The target was the gamma-glutamylcyclotransferase AIG2-like domain-containing protein from Gammaproteobacteria.

Target sequence: MSELLYAAYGSNLHPYRLCARVPTANLIGISHIDGYGLRFNKRGKDGSAKCSIEVAAEKTCVAVYSINTDDTAVLDLIEGLGRGYHRAIVEVSNVGPCWTYIATPEAVDNTLIPFSWYKRLVMLGCEYHDFPVAYVDAIRAIADVNDPVIDRHTVNLELVGRLEQVMHKGDFIDR

Starting minibinder sequence: MKIRFYNPDDPEERKEYKEVKKRIKKFLKESDDDDDYKEMLKEYYEFLKSFSPEFASEEDYLPESE

The predicted pose of the binder on its target:
Amino acid sequence: MSELLYAAYGSNLHPYRLCARVPTANLIGISHIDGYGLRFNKRGKDGSAKCSIEVAAEKTCVAVYSINTDDTAVLDLIEGLGRGYHRAIVEVSNVGPCWTYIATPEAVDNTLIPFSWYKRLVMLGCEYHDFPVAYVDAIRAIADVNDPVIDRHTVNLELVGRLEQVMHKGDFIDR
Amino acid sequence: MKIRFYNPDDPEERKEYKEVKKRIKKFLKESDDDDDYKEMLKEYYEFLKSFSPEFASEEDYLPESE
């Protein structure tokens, strides 16, 4: 049986969200990538910043998922391969090489601001996994703005609300 | 009722997912068009509704509205 390891650092951190998008994903554990810092600087189609990671004297906290290799196309689809992200292999501490997705240089825009609902999704994932308080506090301190498209703002806040209801690790159903 | 997750032990769910994965793989090999990409995302979201749709935003899977 062939499986790959996928390291999530952004909106796919929360297992309920990732499993809703990649139904065969299994959470393996949490760790970090040394020498990379989390950034909100990948240009989204909605005009906001999405997550990426960049080489820096920092650590990026990750959740590691096992994905069946038959699902690589699914993962590529939802991660936007060729749509501003490229596939990369990163060394995850105590785990080894994992797949992840990093903004292409052309998709990086440091002038953009994340929407508040998106930053909240990332923070909820961090909080679900009990990432260090200082790590989450650094994310909280990043500027955000409310999504100016009201229906999109509302729909995504509803998703945030549903994820907030399952913040206890015992609520996740093993598959 | 709890949210239904994909059950890999259910032969019908395995068969359906396997067919969808084949379509995605073919699409990614053959298509480079943003409109086709958005259509594939929409089709995939429609497939996923039978599992745990509450934990994915439909907006992630709809054609670009901007």
């Amino acid at each position: 049986m062939s499986e790959l390891l996928y390291a999530a650092y952004g909106s796919n951190l929360h297992p309920y969200r990732l499993c809703a998008r990649v139904p065969t994903a299994n959470l393996i554990g949490i760790s970090h990538i040394d020498g990379y810092g989390l950034r909100f600087n990948k240009r989204g189609k909605d005009g906001s910043a999405k997550c990426s990671i960049e080489v820096a004297a920092e650590k990026t906290c990750v959740a590691v998922y096992s994905i069946n290799t038959d699902d690589t196309a699914v993962l590529d689809l939802i991660e936007g391969l060729g749509r501003g992200y490229h596939r990369a292999i990163v060394e995850v501490s105590n785990v080894g090489p994992c797949w992840t997705y990093i903004a292409t240089p052309e998709a990086v825009d440091n002038t953009l601001i994340p929407f508040s609902w998106y930053k909240r999704l990332v923070m909820l994932g961090c909080e679900y996994h009990d990432f260090p308080v200082a790590y989450v506090d650094a994310i909280r301190a990043i500027a955000d703005v409310n999504d100016p498209v009201i229906d999109r703002h509302t729909v995504n806040l509803e998703l945030v609300g549903r994820l907030e209801q399952v913040m206890h690790k015992g609520d996740f159903i093993d598959r | 009722m709890k949210i239904r997750f994909y059950n890999p032990d259910d032969p019908e769910e395995r068969k359906e997912y396997k067919e969808v994965k084949k379509r995605i793989k073919k699409f990614l090999k053959e298509s480079d068009d943003d409109d086709d990409y958005k259509e594939m995302l929409k089709e995939y979201y429609e497939f996923l509704k039978s599992f745990s749709p509450e934990f994915a935003s439909e907006e992630d899977y709809l054609p670009e509205s901007e």

Every structure and binding effect described here was computed, not measured.

## Candidate 1

In p.Phe5Tyr + p.Phe55Val + p.Ser57Gln + p.Glu59Asn, both replaced loop phenylalanines had rested against target Tyr16, while binder Ser57 and Glu59 had only grazed the surface. The prediction was much looser binding than for the starting design. No reliable pose emerged, but shrinking binder Phe55 may have cost hydrophobic contact.

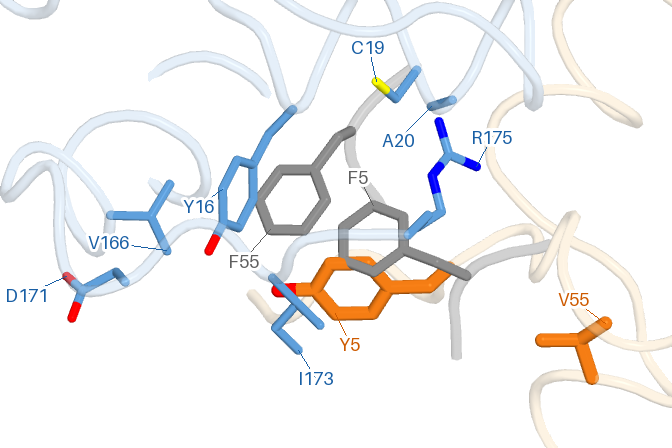
p.Phe5Tyr + p.Phe55Val on the earlier pose near target Tyr16 and Val166, with old side chains gray, new ones orange and target residues blue. Throughout, dashed lines are the polar contacts of just the one model drawn; the text follows the consensus of the predictions, so the two can differ.

## Candidate 2

The mutations p.Tyr17Asp + p.Glu54Asp replaced a first-helix tyrosine that covered target Pro23 and Val74 and hydrogen-bonded to Asp71, and a loop glutamate beside target Arg162. Against the best design so far, the predicted outcome was a large loss. The binder's placement was uncertain, though an aspartate facing target Asp71 plausibly traded packing for repulsion.

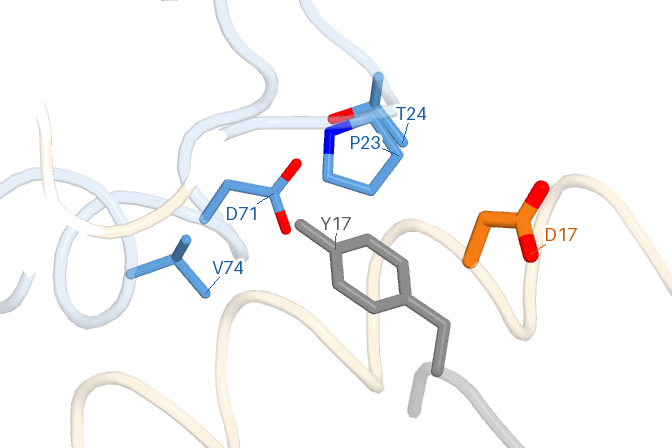
p.Tyr17Asp on the earlier pose, near target Pro23, Asp71 and Val74.

## Candidate 3

Before p.Lys2Thr + p.Ile24Leu + p.Phe27Asp + p.Tyr37Phe, binder Lys2 touched target Ile173. The other three positions lay around target Leu77, whose backbone hydrogen-bonded to binder Tyr37. Modelled binding was greatly diminished, with no dependable pose. Losing the tyrosine hydroxyl and putting a charge near leucine could both have hurt.

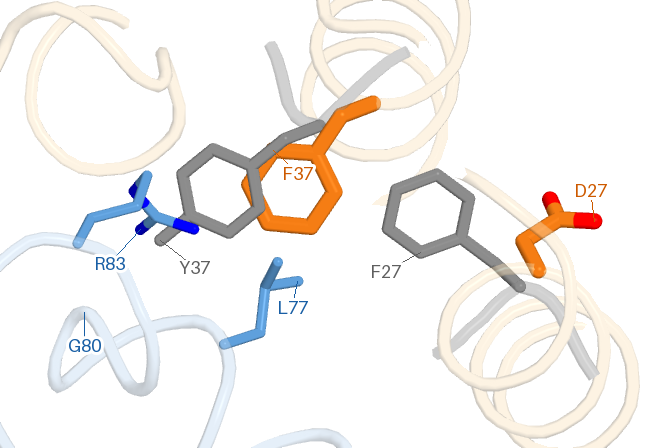
p.Tyr37Phe + p.Phe27Asp with target Leu77, Gly80 and Arg83.

## Candidate 4

The set p.Asp34Ser + p.Met40Tyr + p.Leu48Lys + p.Glu54Arg altered the second helix and following loop. The original residues met target Arg83, Leu77, Arg21 and Arg162, respectively. Given these mutations, the binder was expected to bind far worse. Its contacts were unresolved, but a more positive surface probably suited those arginines poorly.

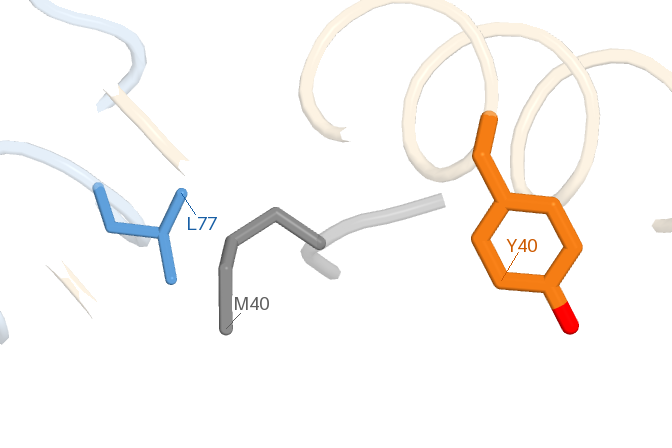
p.Met40Tyr on the earlier pose, beside target Leu77.

## Candidate 5

With p.Lys2Trp + p.Tyr17Arg, the binder gave up the lysine on target Ile173 and the ring on target Pro23 and Val74. The computed call was binding sharply down. No trustworthy pose was found. Although arginine could complement target Asp71, it may have been a poor substitute for aromatic packing.

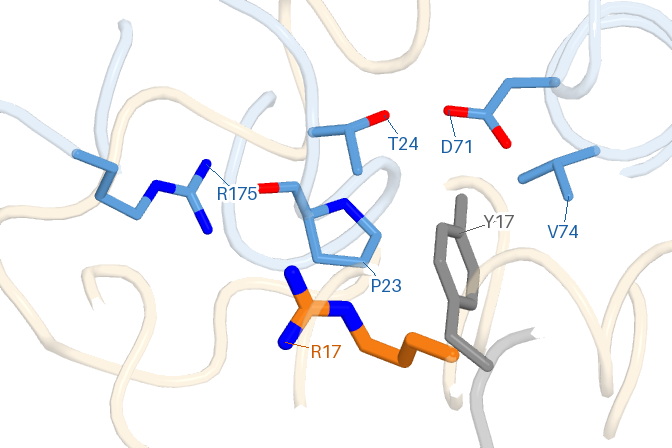
p.Tyr17Arg on the earlier pose, near target Pro23, Asp71 and Val74.

## Candidate 6

The mutations p.Leu41Lys + p.Ala56Val + p.Ser57Lys + p.Glu59Gln changed a second-helix leucine on target Leu77 and three loop residues skimming the target helix around Leu159. Introducing them gave much looser predicted binding. The placement was unreliable; one possible cause was the cost of burying lysine against target Leu77.

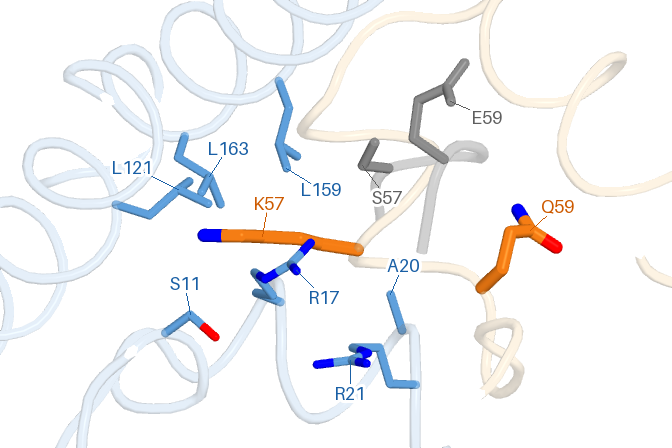
p.Glu59Gln + p.Ser57Lys on the earlier pose, near target Arg17, Arg21 and Leu159.

## Candidate 7

In p.Phe27His + p.Leu28Ala + p.Tyr37Phe + p.Tyr44His, the outgoing helical residues lined the target stretch from Ala73 to Ile78. The tyrosines also hydrogen-bonded to the target backbone at Leu77 and Arg21. Relative to the best design so far, the modelled result was a heavy loss. No clear pose remained, perhaps because packing and hydrogen bonding suffered together.

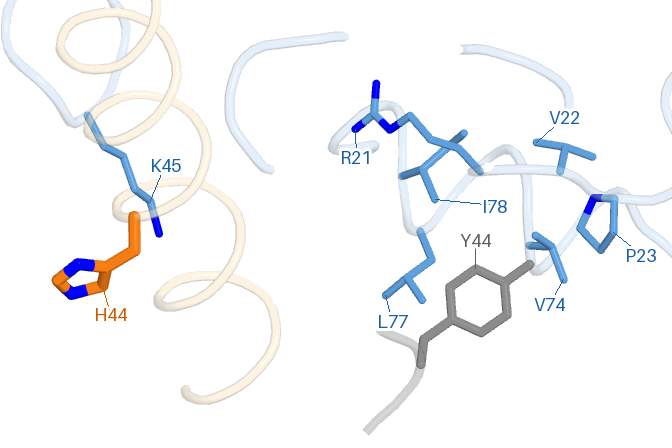
p.Tyr44His on the earlier pose, near target Arg21, Val74 and Ile78.

## Candidate 8

The pair p.Glu59Ala + p.Ser65Asp lay in the binder's tail, where Glu59 brushed target Arg152 and Asn156 and Ser65 had no lasting contact. Predicted binding was enhanced, and this became the best design so far.

Binder Asp65 formed salt bridges with target Arg17 and Arg21, hydrogen-bonded to Ser11 and lay against Lys50 and Tyr118. Binder Ala59 had no regular partner. A carboxylate in this basic site was the likelier explanation, although neither mutation was tested alone. Both were carried forward.

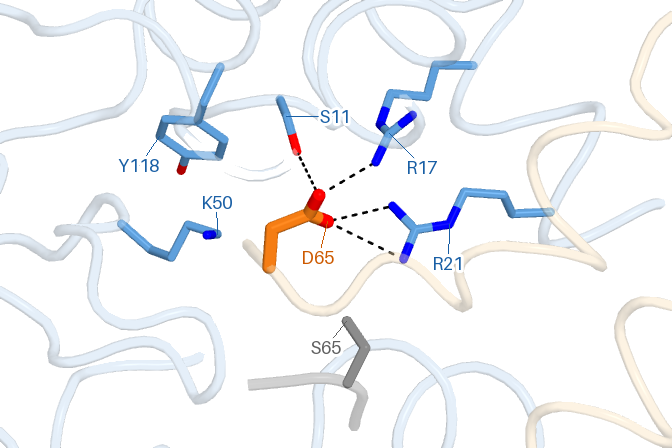
p.Ser65Asp near target Ser11, Arg17 and Arg21, with the old binder laid onto the new pose.

## Candidate 9

Before p.Tyr17Ser + p.Lys21Arg + p.Phe27Met + p.Asp34Asn, the two rings touched target Pro23 and Leu77, respectively. Binder Lys21 paired with target Asp70 and Asp71, and binder Asp34 with target Lys45 and Arg83. The candidate was predicted to bind far worse and could not be placed reliably. Losing the rings and the acidic charge seemed more suspect than exchanging lysine for arginine.

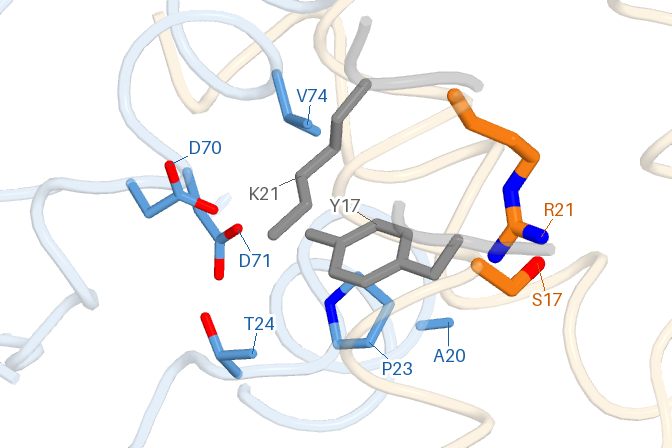
p.Tyr17Ser + p.Lys21Arg on the earlier pose, near target Pro23, Asp70 and Asp71.

## Candidate 10

The loop mutations p.Ile3Leu + p.Glu64Asn replaced an isoleucine on target Tyr16, Val166 and Phe172, and a glutamate hydrogen-bonded to the backbone of target Lys45. The computed call was roughly flat binding, and neither was kept. Binder Leu3 met target Tyr16 and Ile173, while binder Asn64 made only glancing contacts, suggesting that the hydrogen bond was dispensable.

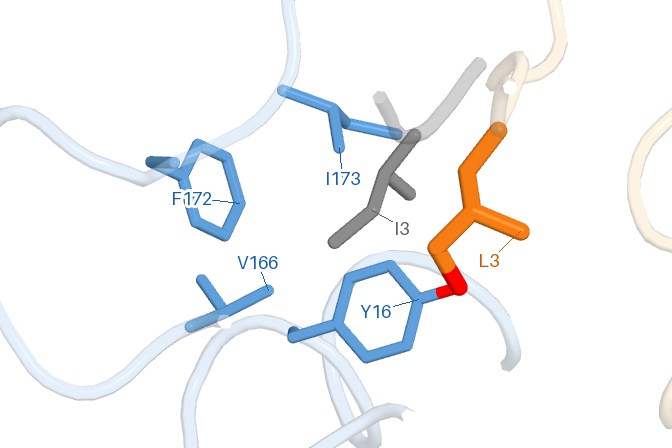
p.Ile3Leu with target Tyr16, Val166, Phe172 and Ile173.

## Candidate 11

The set p.Ile3Val + p.Phe5His + p.Asp34Gln + p.Tyr44Arg changed two residues on target Tyr16, the acid bridging target Lys45 and Arg83, and the ring over target Val74, Leu77 and Ile78. Much looser binding was predicted, without a credible pose. Arginine probably fitted that hydrophobic patch badly, though the other mutations may have contributed.

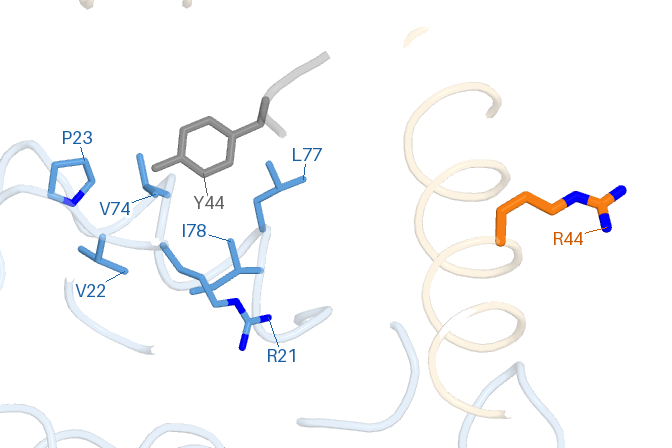
p.Tyr44Arg on the earlier pose, near target Arg21, Val74, Leu77 and Ile78.

## Candidate 12

In p.Phe55Leu + p.Glu58Pro, the loop phenylalanine had touched target Ala20 and the glutamate had paired with target Arg17. Against the best design so far, the predicted outcome was about even, so the pair was not adopted. Binder Leu55 reached target Tyr16 and Ala20, and binder Pro58 met target Val155. Binder Asp60 took over the salt bridge to target Arg17, possibly offsetting its loss.

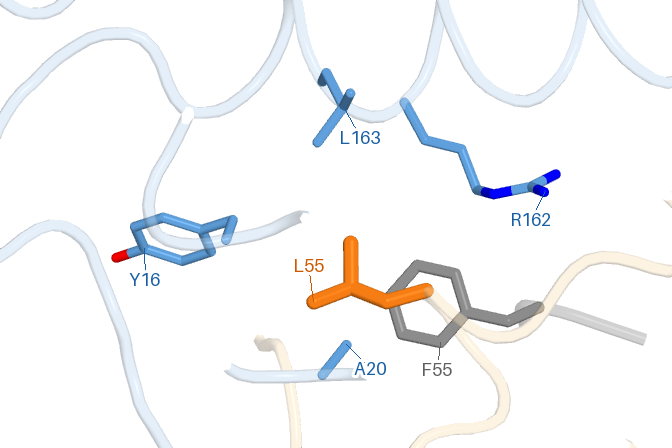
p.Phe55Leu with target Tyr16, Ala20 and Leu163.

## Candidate 13

Before p.Phe51Met + p.Phe55Leu + p.Ser57Ile + p.Glu66Val, binder Phe51 had no persistent contact, Phe55 touched target Ala20, and the serine touched target Val155. The terminal glutamate made hydrogen bonds but sat near the like-charged target Glu79. With these mutations, the binder was expected to bind better, and all four entered the best design so far.

Binder Val66 nestled against target Tyr9, Cys51, Glu79 and Tyr85, keeping backbone hydrogen bonds to target Ser11 and Tyr118. Binder Ile57 spread across target Val155, Glu158, Leu159 and Arg162. Binder Leu55 touched target Tyr16, Ala20 and Leu163, while the methionine found no steady partner. Relieved repulsion and broader hydrophobic packing were both plausible reasons, but their shares could not be separated.

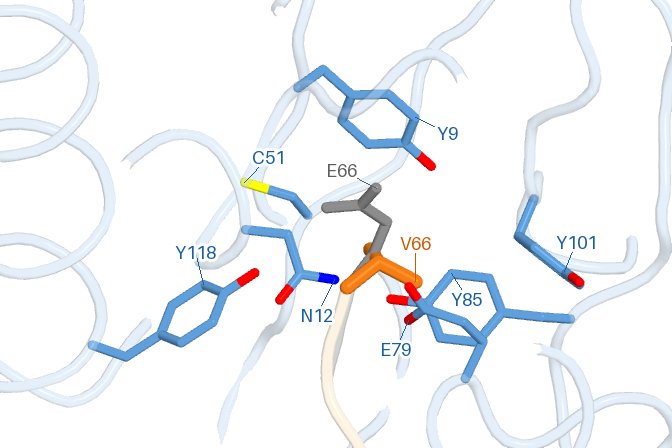
p.Glu66Val with target Tyr9, Cys51, Glu79 and Tyr85.

## Candidate 14

The mutations p.Met1Tyr + p.Phe5Tyr + p.Leu28Phe + p.Leu48Ile replaced residues resting on target Arg162, Tyr16, Ala73 and Arg21, respectively. Computed binding was steeply down. The binder shifted, bringing its Tyr1 to target Leu27 and Gly29 and its Phe28 to target Arg87, Ile89 and Trp99. Salt bridges to target Asp70 disappeared. The larger side chains may not have fitted the previous arrangement.

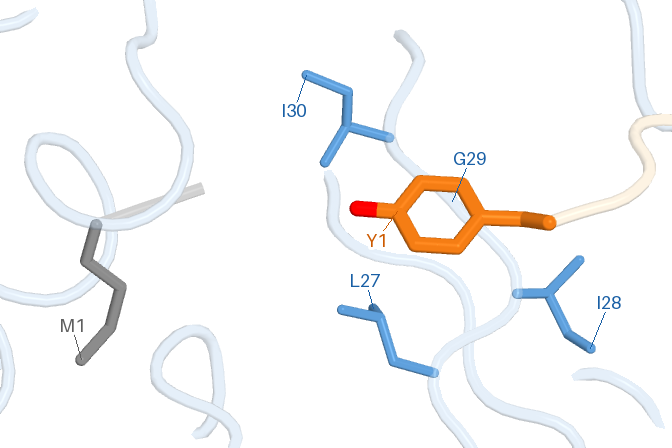
p.Met1Tyr near target Leu27 and Gly29, with the old binder laid onto the new pose.

## Candidate 15

In p.Tyr6Gln + p.Tyr37Met + p.Leu48Ile + p.Ile57Phe, the old residues had engaged target Pro23, Leu77, Arg21 and the helix around Leu159, respectively. Introducing the set gave far looser predicted binding, and the pose moved. Binder Met37 retained packing but lacked the hydrogen bond to target Leu77, the glutamine only brushed target Pro23, and the new isoleucine moved onto that proline. Binder Phe57 touched only target Leu159. These changes probably added up.

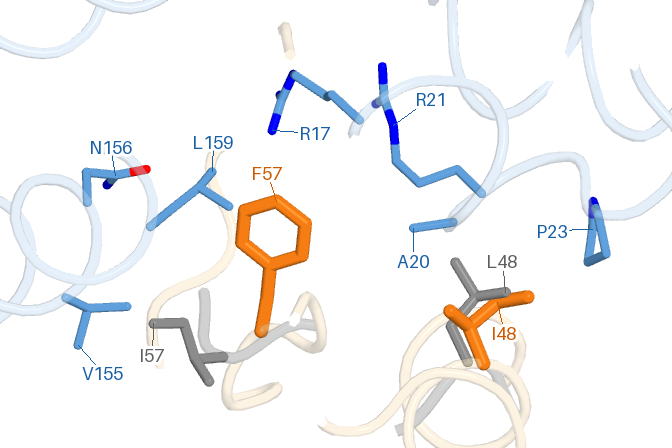
p.Ile57Phe + p.Leu48Ile with target Arg21, Pro23 and Leu159.

## What the target wanted

The best design overall was candidate 13: MKIRFYNPDDPEERKEYKEVKKRIKKFLKESDDDDDYKEMLKEYYEFLKSMSPELAIEADYLPEDV

It carried p.Phe51Met + p.Phe55Leu + p.Ser57Ile + p.Glu59Ala + p.Ser65Asp + p.Glu66Val. Its interface was confidently modelled, and its predicted binding was far better than the starting design's.

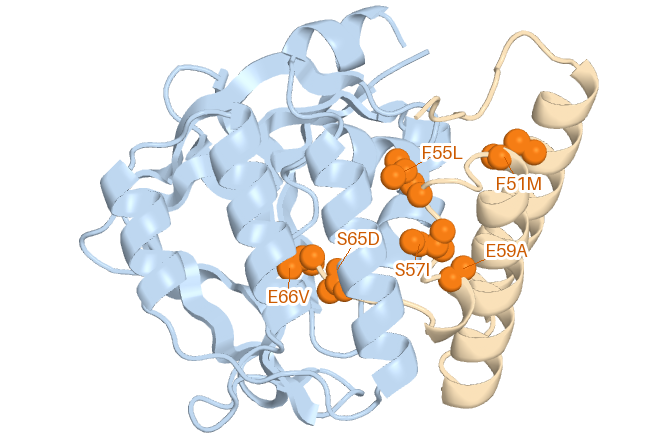
The final complex, with the target pale blue, the binder pale orange and side chains differing from the start as orange spheres.

On the binder's helices, the predictions favored keeping Tyr17, Tyr37 and Tyr44, each combining ring packing with a hydrogen bond. They also favored hydrophobic residues at binder positions 24, 27, 28, 40 and 41 around target Ala73 and Leu77. Complementary charges flanked this patch, with binder Lys21 facing target Asp70 and Asp71, and binder Asp34 facing target Lys45 and Arg83.

In the tail, they favored an acid at position 65 for target Arg17 and Arg21, a small nonpolar residue at 66 near target Glu79, and isoleucine at 57. Leucine was tolerated at binder positions 3 and 55. Candidates that replaced those helical tyrosines, neutralized binder Asp34 or put charge against target Leu77 were all predicted to bind far worse. Because mutations always came in groups, each single-position preference remained an inference.